# Nanobody variants against a Gemmatimonadota monooxygenase

The binder covers a surface of strands, flanking helices and loops on an antibiotic biosynthesis monooxygenase from a Gemmatimonadota bacterium. The site mixes hydrophobic side chains with polar and charged ones.

Target sequence: MRSRPLHSEGSSSSRRRCLAITRINQFQAKPGEAAALREFLRSVIGLIRDAPGCRSCELLSQHDDPTRLAIIEVWDSIDAHQAAASGIPPTLLKRAQTLFAGPAQGAYYDPVSEEATHD

Starting nanobody: QLQLVESGGGLVQPGGSLRLSCAASGFTFSHHDMAWVRQPHGKGLEYIAQIFIIIAFIYYSDSVKGRFTISRDNAKNTLYLQMNSLKPEDTAMYYCAKSSINKEDGIDYKGQGTQVTVSS

Modelled complex:
Amino acid sequence: MRSRPLHSEGSSSSRRRCLAITRINQFQAKPGEAAALREFLRSVIGLIRDAPGCRSCELLSQHDDPTRLAIIEVWDSIDAHQAAASGIPPTLLKRAQTLFAGPAQGAYYDPVSEEATHD
Amino acid sequence: QLQLVESGGGLVQPGGSLRLSCAASGFTFSHHDMAWVRQPHGKGLEYIAQIFIIIAFIYYSDSVKGRFTISRDNAKNTLYLQMNSLKPEDTAMYYCAKSSINKEDGIDYKGQGTQVTVSS
């Protein structure tokens, strides 16, 4: 069984691979604040995109409910993610407090290998 | 085993201040969002503050916003709540909580609590 061919070009060195970690965060805006929360989260993403260890960062709006937003972030490590978060100005965070309908939710996720799926 | 141990409660006069602490063990503290919730006698739980590890977001309920400050010290595995300008309405059992994305109340685990009583 074979999942699919990949580009065979690349350094196939025996060095250990750098495992990525995904952070998924979910937010909900107060009624009437969806556009403001979206704009705020775009500014936060602009601050963290260049942080050491950030591989990608994407803001999503729920298809059926624009007051519900998510950020999917991929980092070199949990430590890199936490270091970047500590650099965000407190005044920016205080401004955002008026936009949330409730507490945010979030978790770290490890990749799940396709090799664990057989048939 | 996961433990959250709250301390720092007590009796205080209206307008006073208290600082609550929560010692965490049995899990990697720095990897989790943390919260304070409170329960006035005979009433339901109120989710009052959350400190989110991503991008340092902090949430406060309207009932405490501007008066309470949540903070954490990851090196000491400790969560804090600074409570200023206390009112009799703040009288409650205060719980440290590990936040959960998959629980209906948003709480994965909470400690046994520390009592705060605001009375003249």
């Amino acid at each position: 069984m074979r999942s699919r061919p990949l580009h065979s070009e690349g350094s196939s060195s025996s060095r250990r691979r750098c495992l990525a970690i995904t952070r998924i965060n979910q937010f909900q805006a107060k009624p009437g604040e969806a556009a403001a929360l979206r704009e705020f989260l775009r500014s936060v993403i602009g601050l963290i995109r260049d942080a050491p260890g950030c591989r990608s960062c994407e803001l999503l709006s729920q298809h059926d409910d624009p007051t519900r937003l998510a950020i999917i972030e991929v980092w070199d490590s949990i430590d890199a993610h936490q270091a970047a978060a500590s650099g965000i100005p407190p005044t920016l965070l205080k401004r955002a407090q008026t936009l949330f309908a409730g507490p945010a939710q979030g978790a770290y996720y490890d990749p799940v290998s396709e090799e664990a799926t057989h048939d | 085993q996961l433990q959250l141990v709250e301390s720092g409660g007590g009796l205080v006069q209206p307008g006073g201040s208290l600082r609550l602490s929560c010692a965490a063990s049995g899990f990697t503290f720095s990897h989790h969002d943390m919260a304070w919730v409170r329960q006035p006698h005979g009433k339901g739980l109120e989710y009052i503050a959350q400190i989110f590890i991503i991008i340092a977001f902090i949430y406060y309920s309207d009932s405490v916003k501007g008066r309470f400050t949540i903070s954490r010290d990851n090196a000491k595995n400790t969560l804090y709540l600074q409570m200023n300008s206390l009112k009799p309405e703040d009288t409650a059992m205060y719980y440290c909580a590990k936040s959960s994305i998959n629980k209906e109340d948003g709480i994965d685990y909470k400690g046994q609590g520390t009592q705060v009583t605001v009375s003249s």

Numbering is sequential along each chain and follows no antibody scheme. All structures and outcomes are computed, and none is confirmed by experiment.

## Step 1: Asp33→Leu

Asp33→Leu leaves the nanobody a much weaker predicted binder than the start. Binder Asp33 forms a salt bridge with target Arg23, which leucine cannot do. That loss is a likely cause, although the variant has no reliable pose.

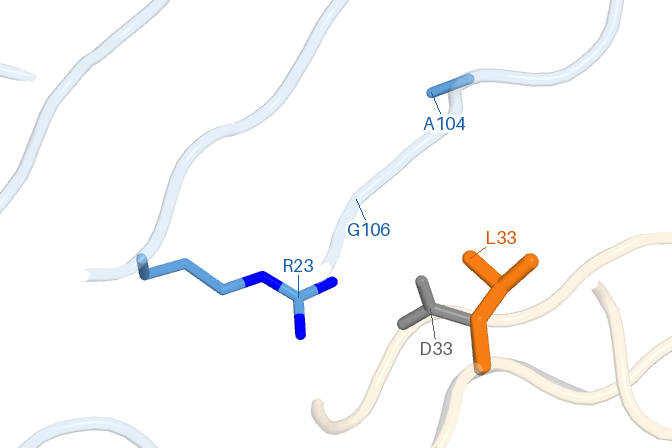
Asp33→Leu is laid onto the earlier pose, with the old side chain gray, the new one orange, and target Arg23, Ala104 and Gly106 blue. Throughout, dashed lines are the polar contacts of just the one model drawn; the text counts only contacts that most of the models share.

## Step 2: Ile54→Leu/Tyr59→Val

For predicted binding, Ile54→Leu/Tyr59→Val is detrimental. In the running best, Ile54 rests against target His81, and Tyr59 against target Gly102 and Pro103. Valine may be too short to cover that loop, but the variant's placement is uncertain and either change could be responsible.

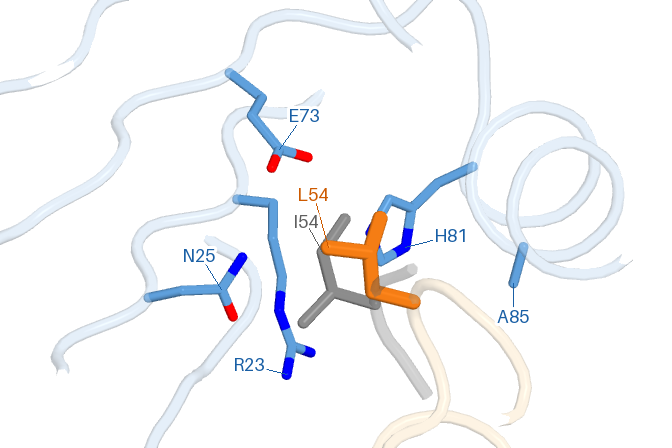
Ile54→Leu is shown with target Arg23, His81 and Ala85.

## Step 3: Ile53→Trp/Ile58→Asn

If Ile53→Trp/Ile58→Asn is introduced, binding is expected to weaken. Ile53 lies against target Arg23 and Tyr108, while Ile58 only grazes target Gln97. Tryptophan may be too bulky here, though there is no dependable structure to check this against.

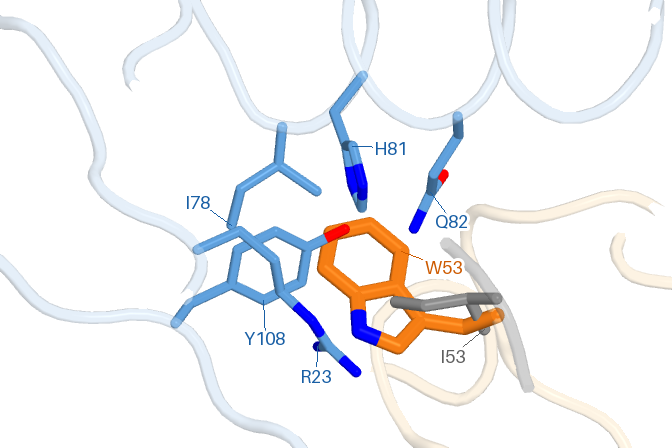
Ile53→Trp is overlaid on the earlier pose beside target Arg23, His81 and Tyr108.

## Step 4: Ile53→Asp/Phe57→Tyr

Ile53→Asp/Phe57→Tyr gives about as good a predicted binder. Asp53 gives up isoleucine's packing and just brushes target His81 and Ala85. The ring at binder position 57 moves from target Phe40, Val44 and Leu93 to Phe27, Phe100 and Ala104, adding a hydrogen bond to the target's Gly102 backbone. Gains and losses may cancel, and the start remains the running best.

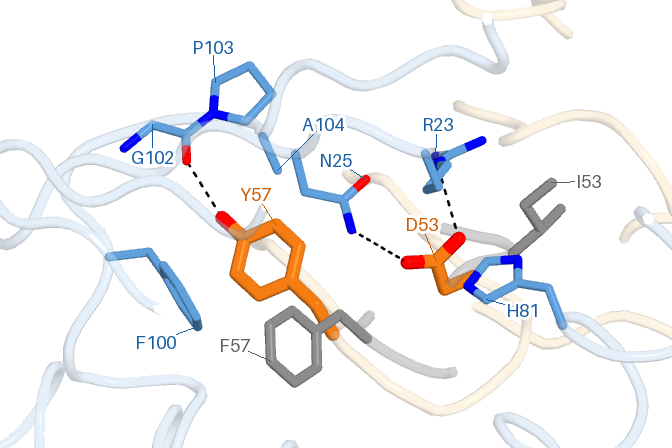
Ile53→Asp/Phe57→Tyr appears with target His81, Phe100, Gly102 and Ala104.

## Step 5: Phe52→Gln/Ile101→Gly

As far as modelled binding goes, Phe52→Gln/Ile101→Gly is highly beneficial. Binder position 52 trades packing against target Phe27 and Ala104 for a hydrogen bond to Asn25. Binder position 101 trades packing against target Gln105 and Gly106 for a backbone-to-backbone hydrogen bond with Gly106. Phe57 loses its contact with target Val44.

These strands may prefer polar partners to hydrophobic bulk, but neither change can be credited alone. Both carry forward into the new running best.

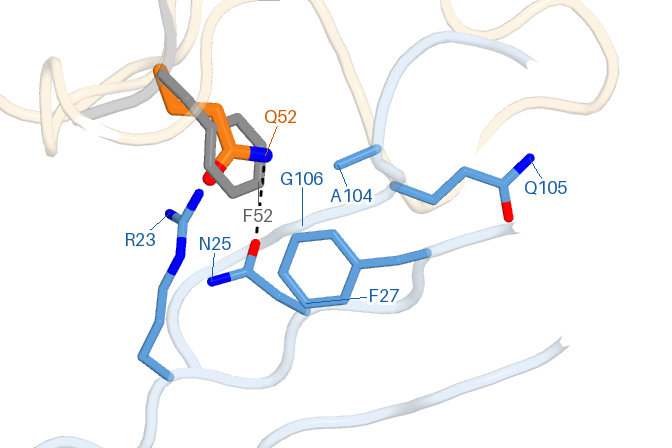
Phe52→Gln is shown with target Asn25, Phe27 and Ala104.

## Step 6: Ser30→Asn/Tyr59→Asn

With Ser30→Asn/Tyr59→Asn, binding is predicted to weaken sharply. Ser30 bonds to target Gln82 through its backbone, which asparagine could in principle also do. Suspicion therefore falls on removing the Tyr59 ring from target Gly102 and Pro103, though the new contacts are unresolved.

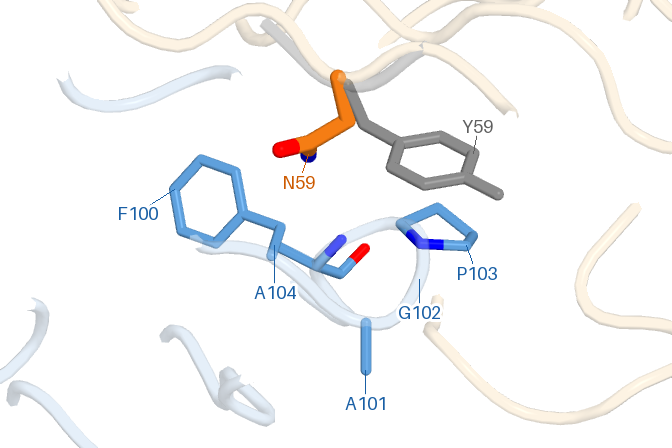
Tyr59→Asn is laid onto the earlier pose near target Gly102 and Pro103.

## Step 7: Tyr59→Arg/Asn102→Gln

Tyr59→Arg/Asn102→Gln leaves a far weaker predicted binder. A flexible, charged side chain replaces the ring on the target loop, and the amide that bonds to target Tyr109 grows longer. Either could disturb the fit, and no trustworthy pose emerges.

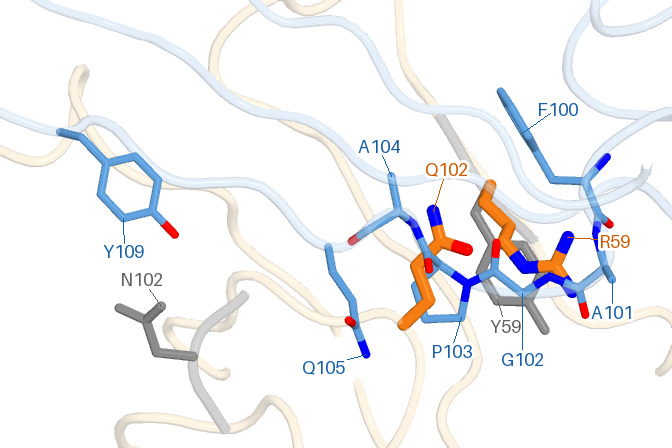
Tyr59→Arg/Asn102→Gln is overlaid on the earlier pose with target Gly102, Pro103 and Tyr109.

## Step 8: Ile53→Ala/Ile55→Gly

For computed binding, Ile53→Ala/Ile55→Gly is roughly neutral. Ala53 loses packing against target Arg23, His81 and Tyr108 and only skims Gln82, while Gly55 lets go of target Leu93. Binder Ile54 gains contact with target Gln82, which may compensate, or the lost packing may contribute little. Neither change is kept.

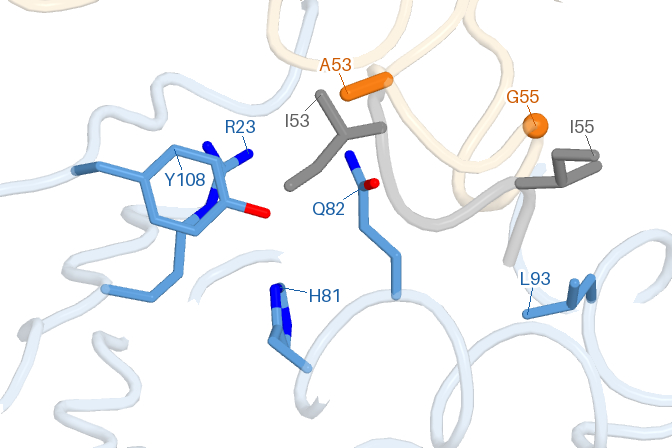
Ile53→Ala/Ile55→Gly appears with target Arg23, Gln82, Leu93 and Tyr108.

## Step 9: His31→Asn/Asp108→Ala

If His31→Asn/Asp108→Ala is introduced, predicted binding stays about the same. Asn31 keeps histidine's contact with target Ile78 and adds a hydrogen bond to Gln82. Binder position 108 has no lasting target contact in either form. Packing also grows at target Gln82, Val44 and Phe100, so the contacts do not explain the flat result. The running best stands.

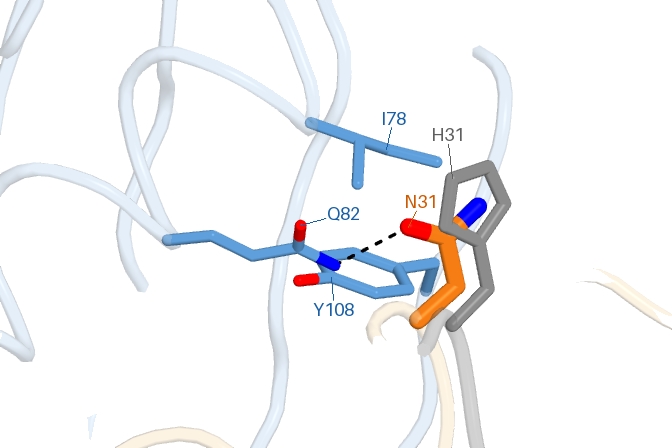
His31→Asn is shown with target Ile78, Gln82 and Tyr108.

## Step 10: Ile54→Gly

Ile54→Gly makes the nanobody a stronger predicted binder. Packing against target His81 and Ala85 gives way to a faint touch on Gln82. Meanwhile, binder Gln52 gains a hydrogen bond to the target's Ala104 backbone, and Ile53 settles against target Gln82. Glycine's small size or flexibility may let its neighbours seat better. The change carries forward.

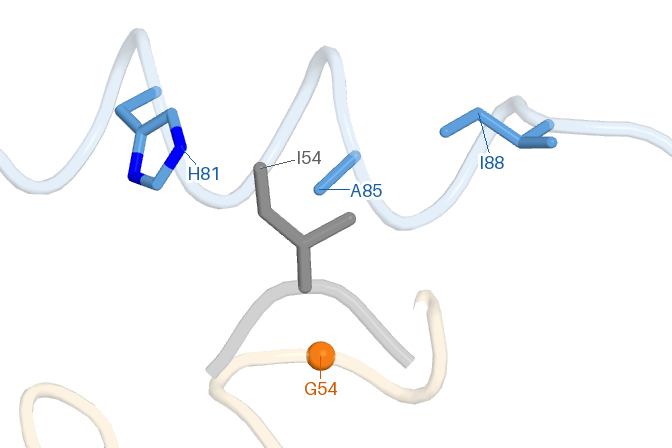
Ile54→Gly appears with target His81, Ala85 and Ile88.

## Step 11: Gln52→Arg

For modelled binding, Gln52→Arg is severely detrimental. Arginine keeps the hydrogen bond to target Asn25 and touches Ala104, but no longer bonds to its backbone. It also brings a positive charge close to target Arg23, making repulsion a likely cause. Elsewhere, Ser30 gains a backbone bond to target Gln82, and His31 loses a hydrogen bond to target Asp79.

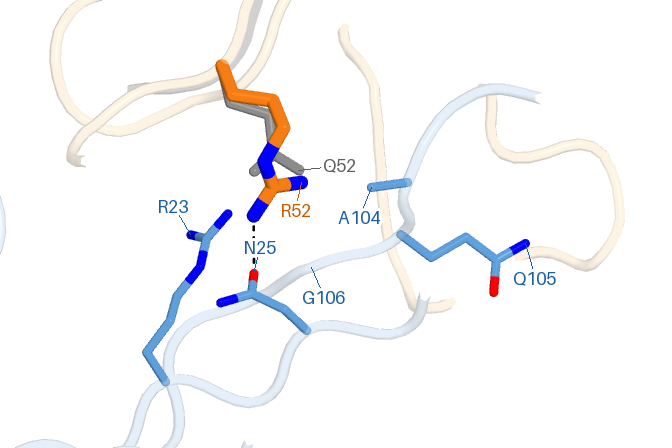
Gln52→Arg is shown with target Arg23, Asn25 and Ala104.

## Step 12: Gln50→Asp/Ile53→Ser

With Gln50→Asp/Ile53→Ser, binding is expected to weaken. The shorter Asp50 still meets target Pro103 but lacks glutamine's hydrogen bond to the Ala104 backbone. Ser53 retains only glancing contact where isoleucine covers target Gln82 and Tyr108. Binder Ser30 and His31 respond as in step 11. Since earlier variants tolerate smaller residues at 53, position 50 is the likelier cause.

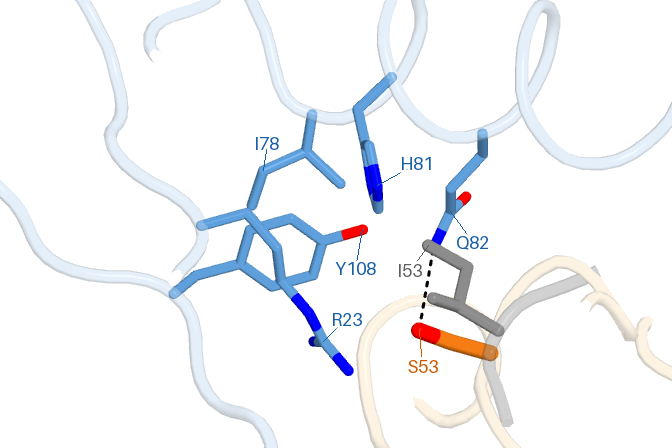
Ile53→Ser appears with target Arg23, Gln82 and Tyr108.

## Step 13: Ala56→Leu

Ala56→Leu leaves a roughly equal predicted binder. Alanine scarcely reaches target Ala85 and Leu93, whereas leucine presses against both and Ile88. Gln52 also gains a hydrogen bond to target Arg23. The added contacts bring no clear benefit, and the change is not kept.

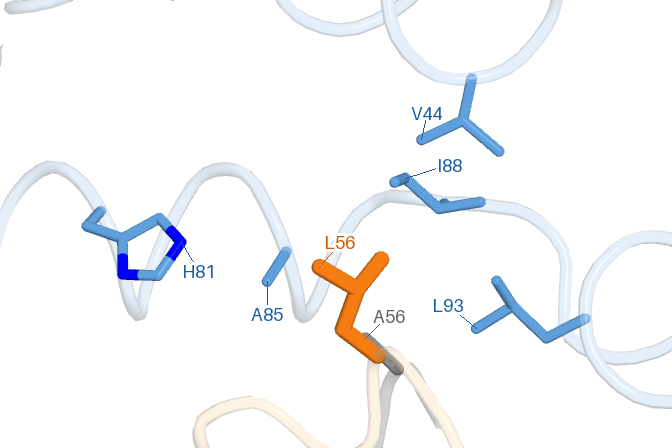
Ala56→Leu is shown with target Ala85, Ile88 and Leu93.

## Step 14: Gln50→Ile/Gln52→Glu

As far as predicted binding goes, Gln50→Ile/Gln52→Glu is strongly detrimental. Both glutamines bond to the target's Ala104 backbone, and Gln52 also bonds to target Asn25. Neither isoleucine nor charged glutamate has a side-chain hydrogen bond donor, a plausible explanation in the absence of a reliable pose.

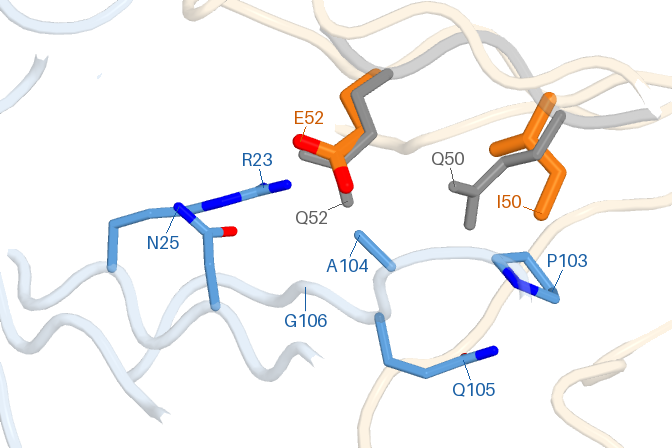
Gln50→Ile/Gln52→Glu appears with target Asn25, Pro103 and Ala104.

## Step 15: His31→Thr/Gly101→Pro

If His31→Thr/Gly101→Pro is introduced, binding is predicted to improve. Thr31 stays against target Ile78 and exchanges the hydrogen bond to Asp79 for packing against Tyr108. Pro101 loses glycine's backbone bond but lies along target Gln105, Gly106 and Ala107, and may stiffen its own loop.

Binder Ser30 gains a backbone bond to target Gln82, Ile55 meets target Ala85, and Lys65 bonds to the target's Gln97 backbone, while Asn102 loses its bond to target Tyr109. Together the gains appear to outweigh the losses, and both changes carry forward.

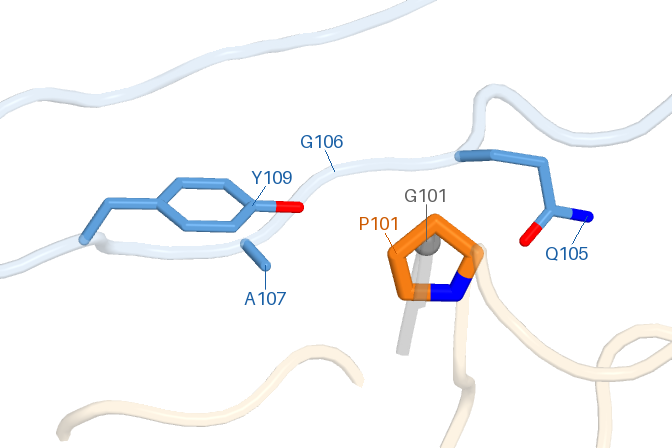
Gly101→Pro is shown with target Gln105, Gly106 and Ala107.

## Step 16: Asp33→Glu/Tyr59→Trp

Asp33→Glu/Tyr59→Trp leaves a much weaker predicted binder. Glu33 retains the salt bridge to target Arg23, and Trp59 still covers target Gly102 and Pro103. Ile55 loses contact with target Ala85, which hardly explains so large a drop. The bigger side chains may strain the fit.

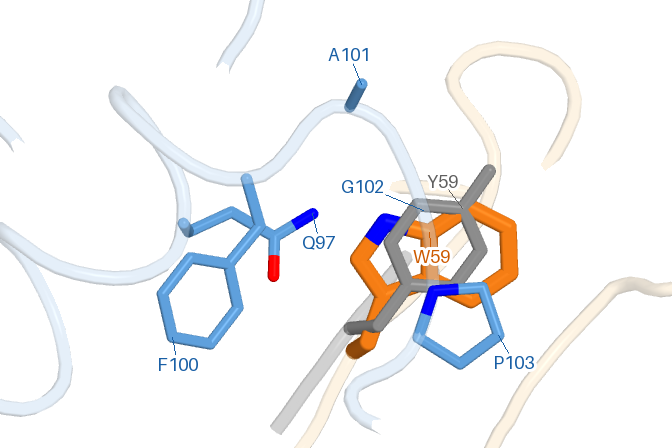
Tyr59→Trp appears with target Phe100, Gly102 and Pro103.

## The overall best design

The design from step 15 ranks highest, with far better predicted binding than the start, from which it differs by His31→Thr/Phe52→Gln/Ile54→Gly/Ile101→Pro.

Final nanobody: QLQLVESGGGLVQPGGSLRLSCAASGFTFSTHDMAWVRQPHGKGLEYIAQIQIGIAFIYYSDSVKGRFTISRDNAKNTLYLQMNSLKPEDTAMYYCAKSSPNKEDGIDYKGQGTQVTVSS

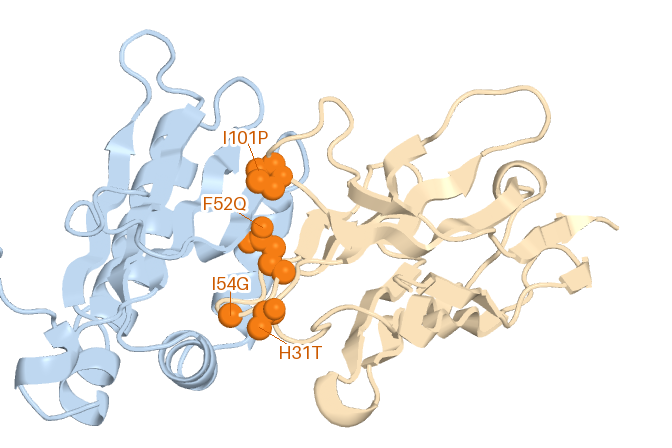
The final complex shows the target in pale blue, the binder in pale orange, and side chains that differ from the start as orange spheres.

## What this target wants from a binder

The predictions favor a polar centre facing the strands: binder Asp33 paired with target Arg23, Gln50 and Gln52 bonded to the target's Ala104 backbone, and Gln52 also reaching target Asn25.

Around it, the favored design places Tyr59 over target Gly102 and Pro103, and Phe57 in the hydrophobic patch of target Phe27, Phe40, Leu93, Ala96 and Phe100. Every variant replacing Tyr59 fares worse, though each carries a second change. Compact residues are favored elsewhere: glycine at binder position 54 and, tested together, threonine at 31 and proline at 101. Binder positions 53, 55 and 56 tolerate some variation.

The predictions argue against removing the charge at binder position 33, placing a positive charge at 52 near target Arg23 and, less certainly, losing the amide donors at 50 and 52 or enlarging 33, 53 or 59. More contacts alone do not ensure stronger predicted binding.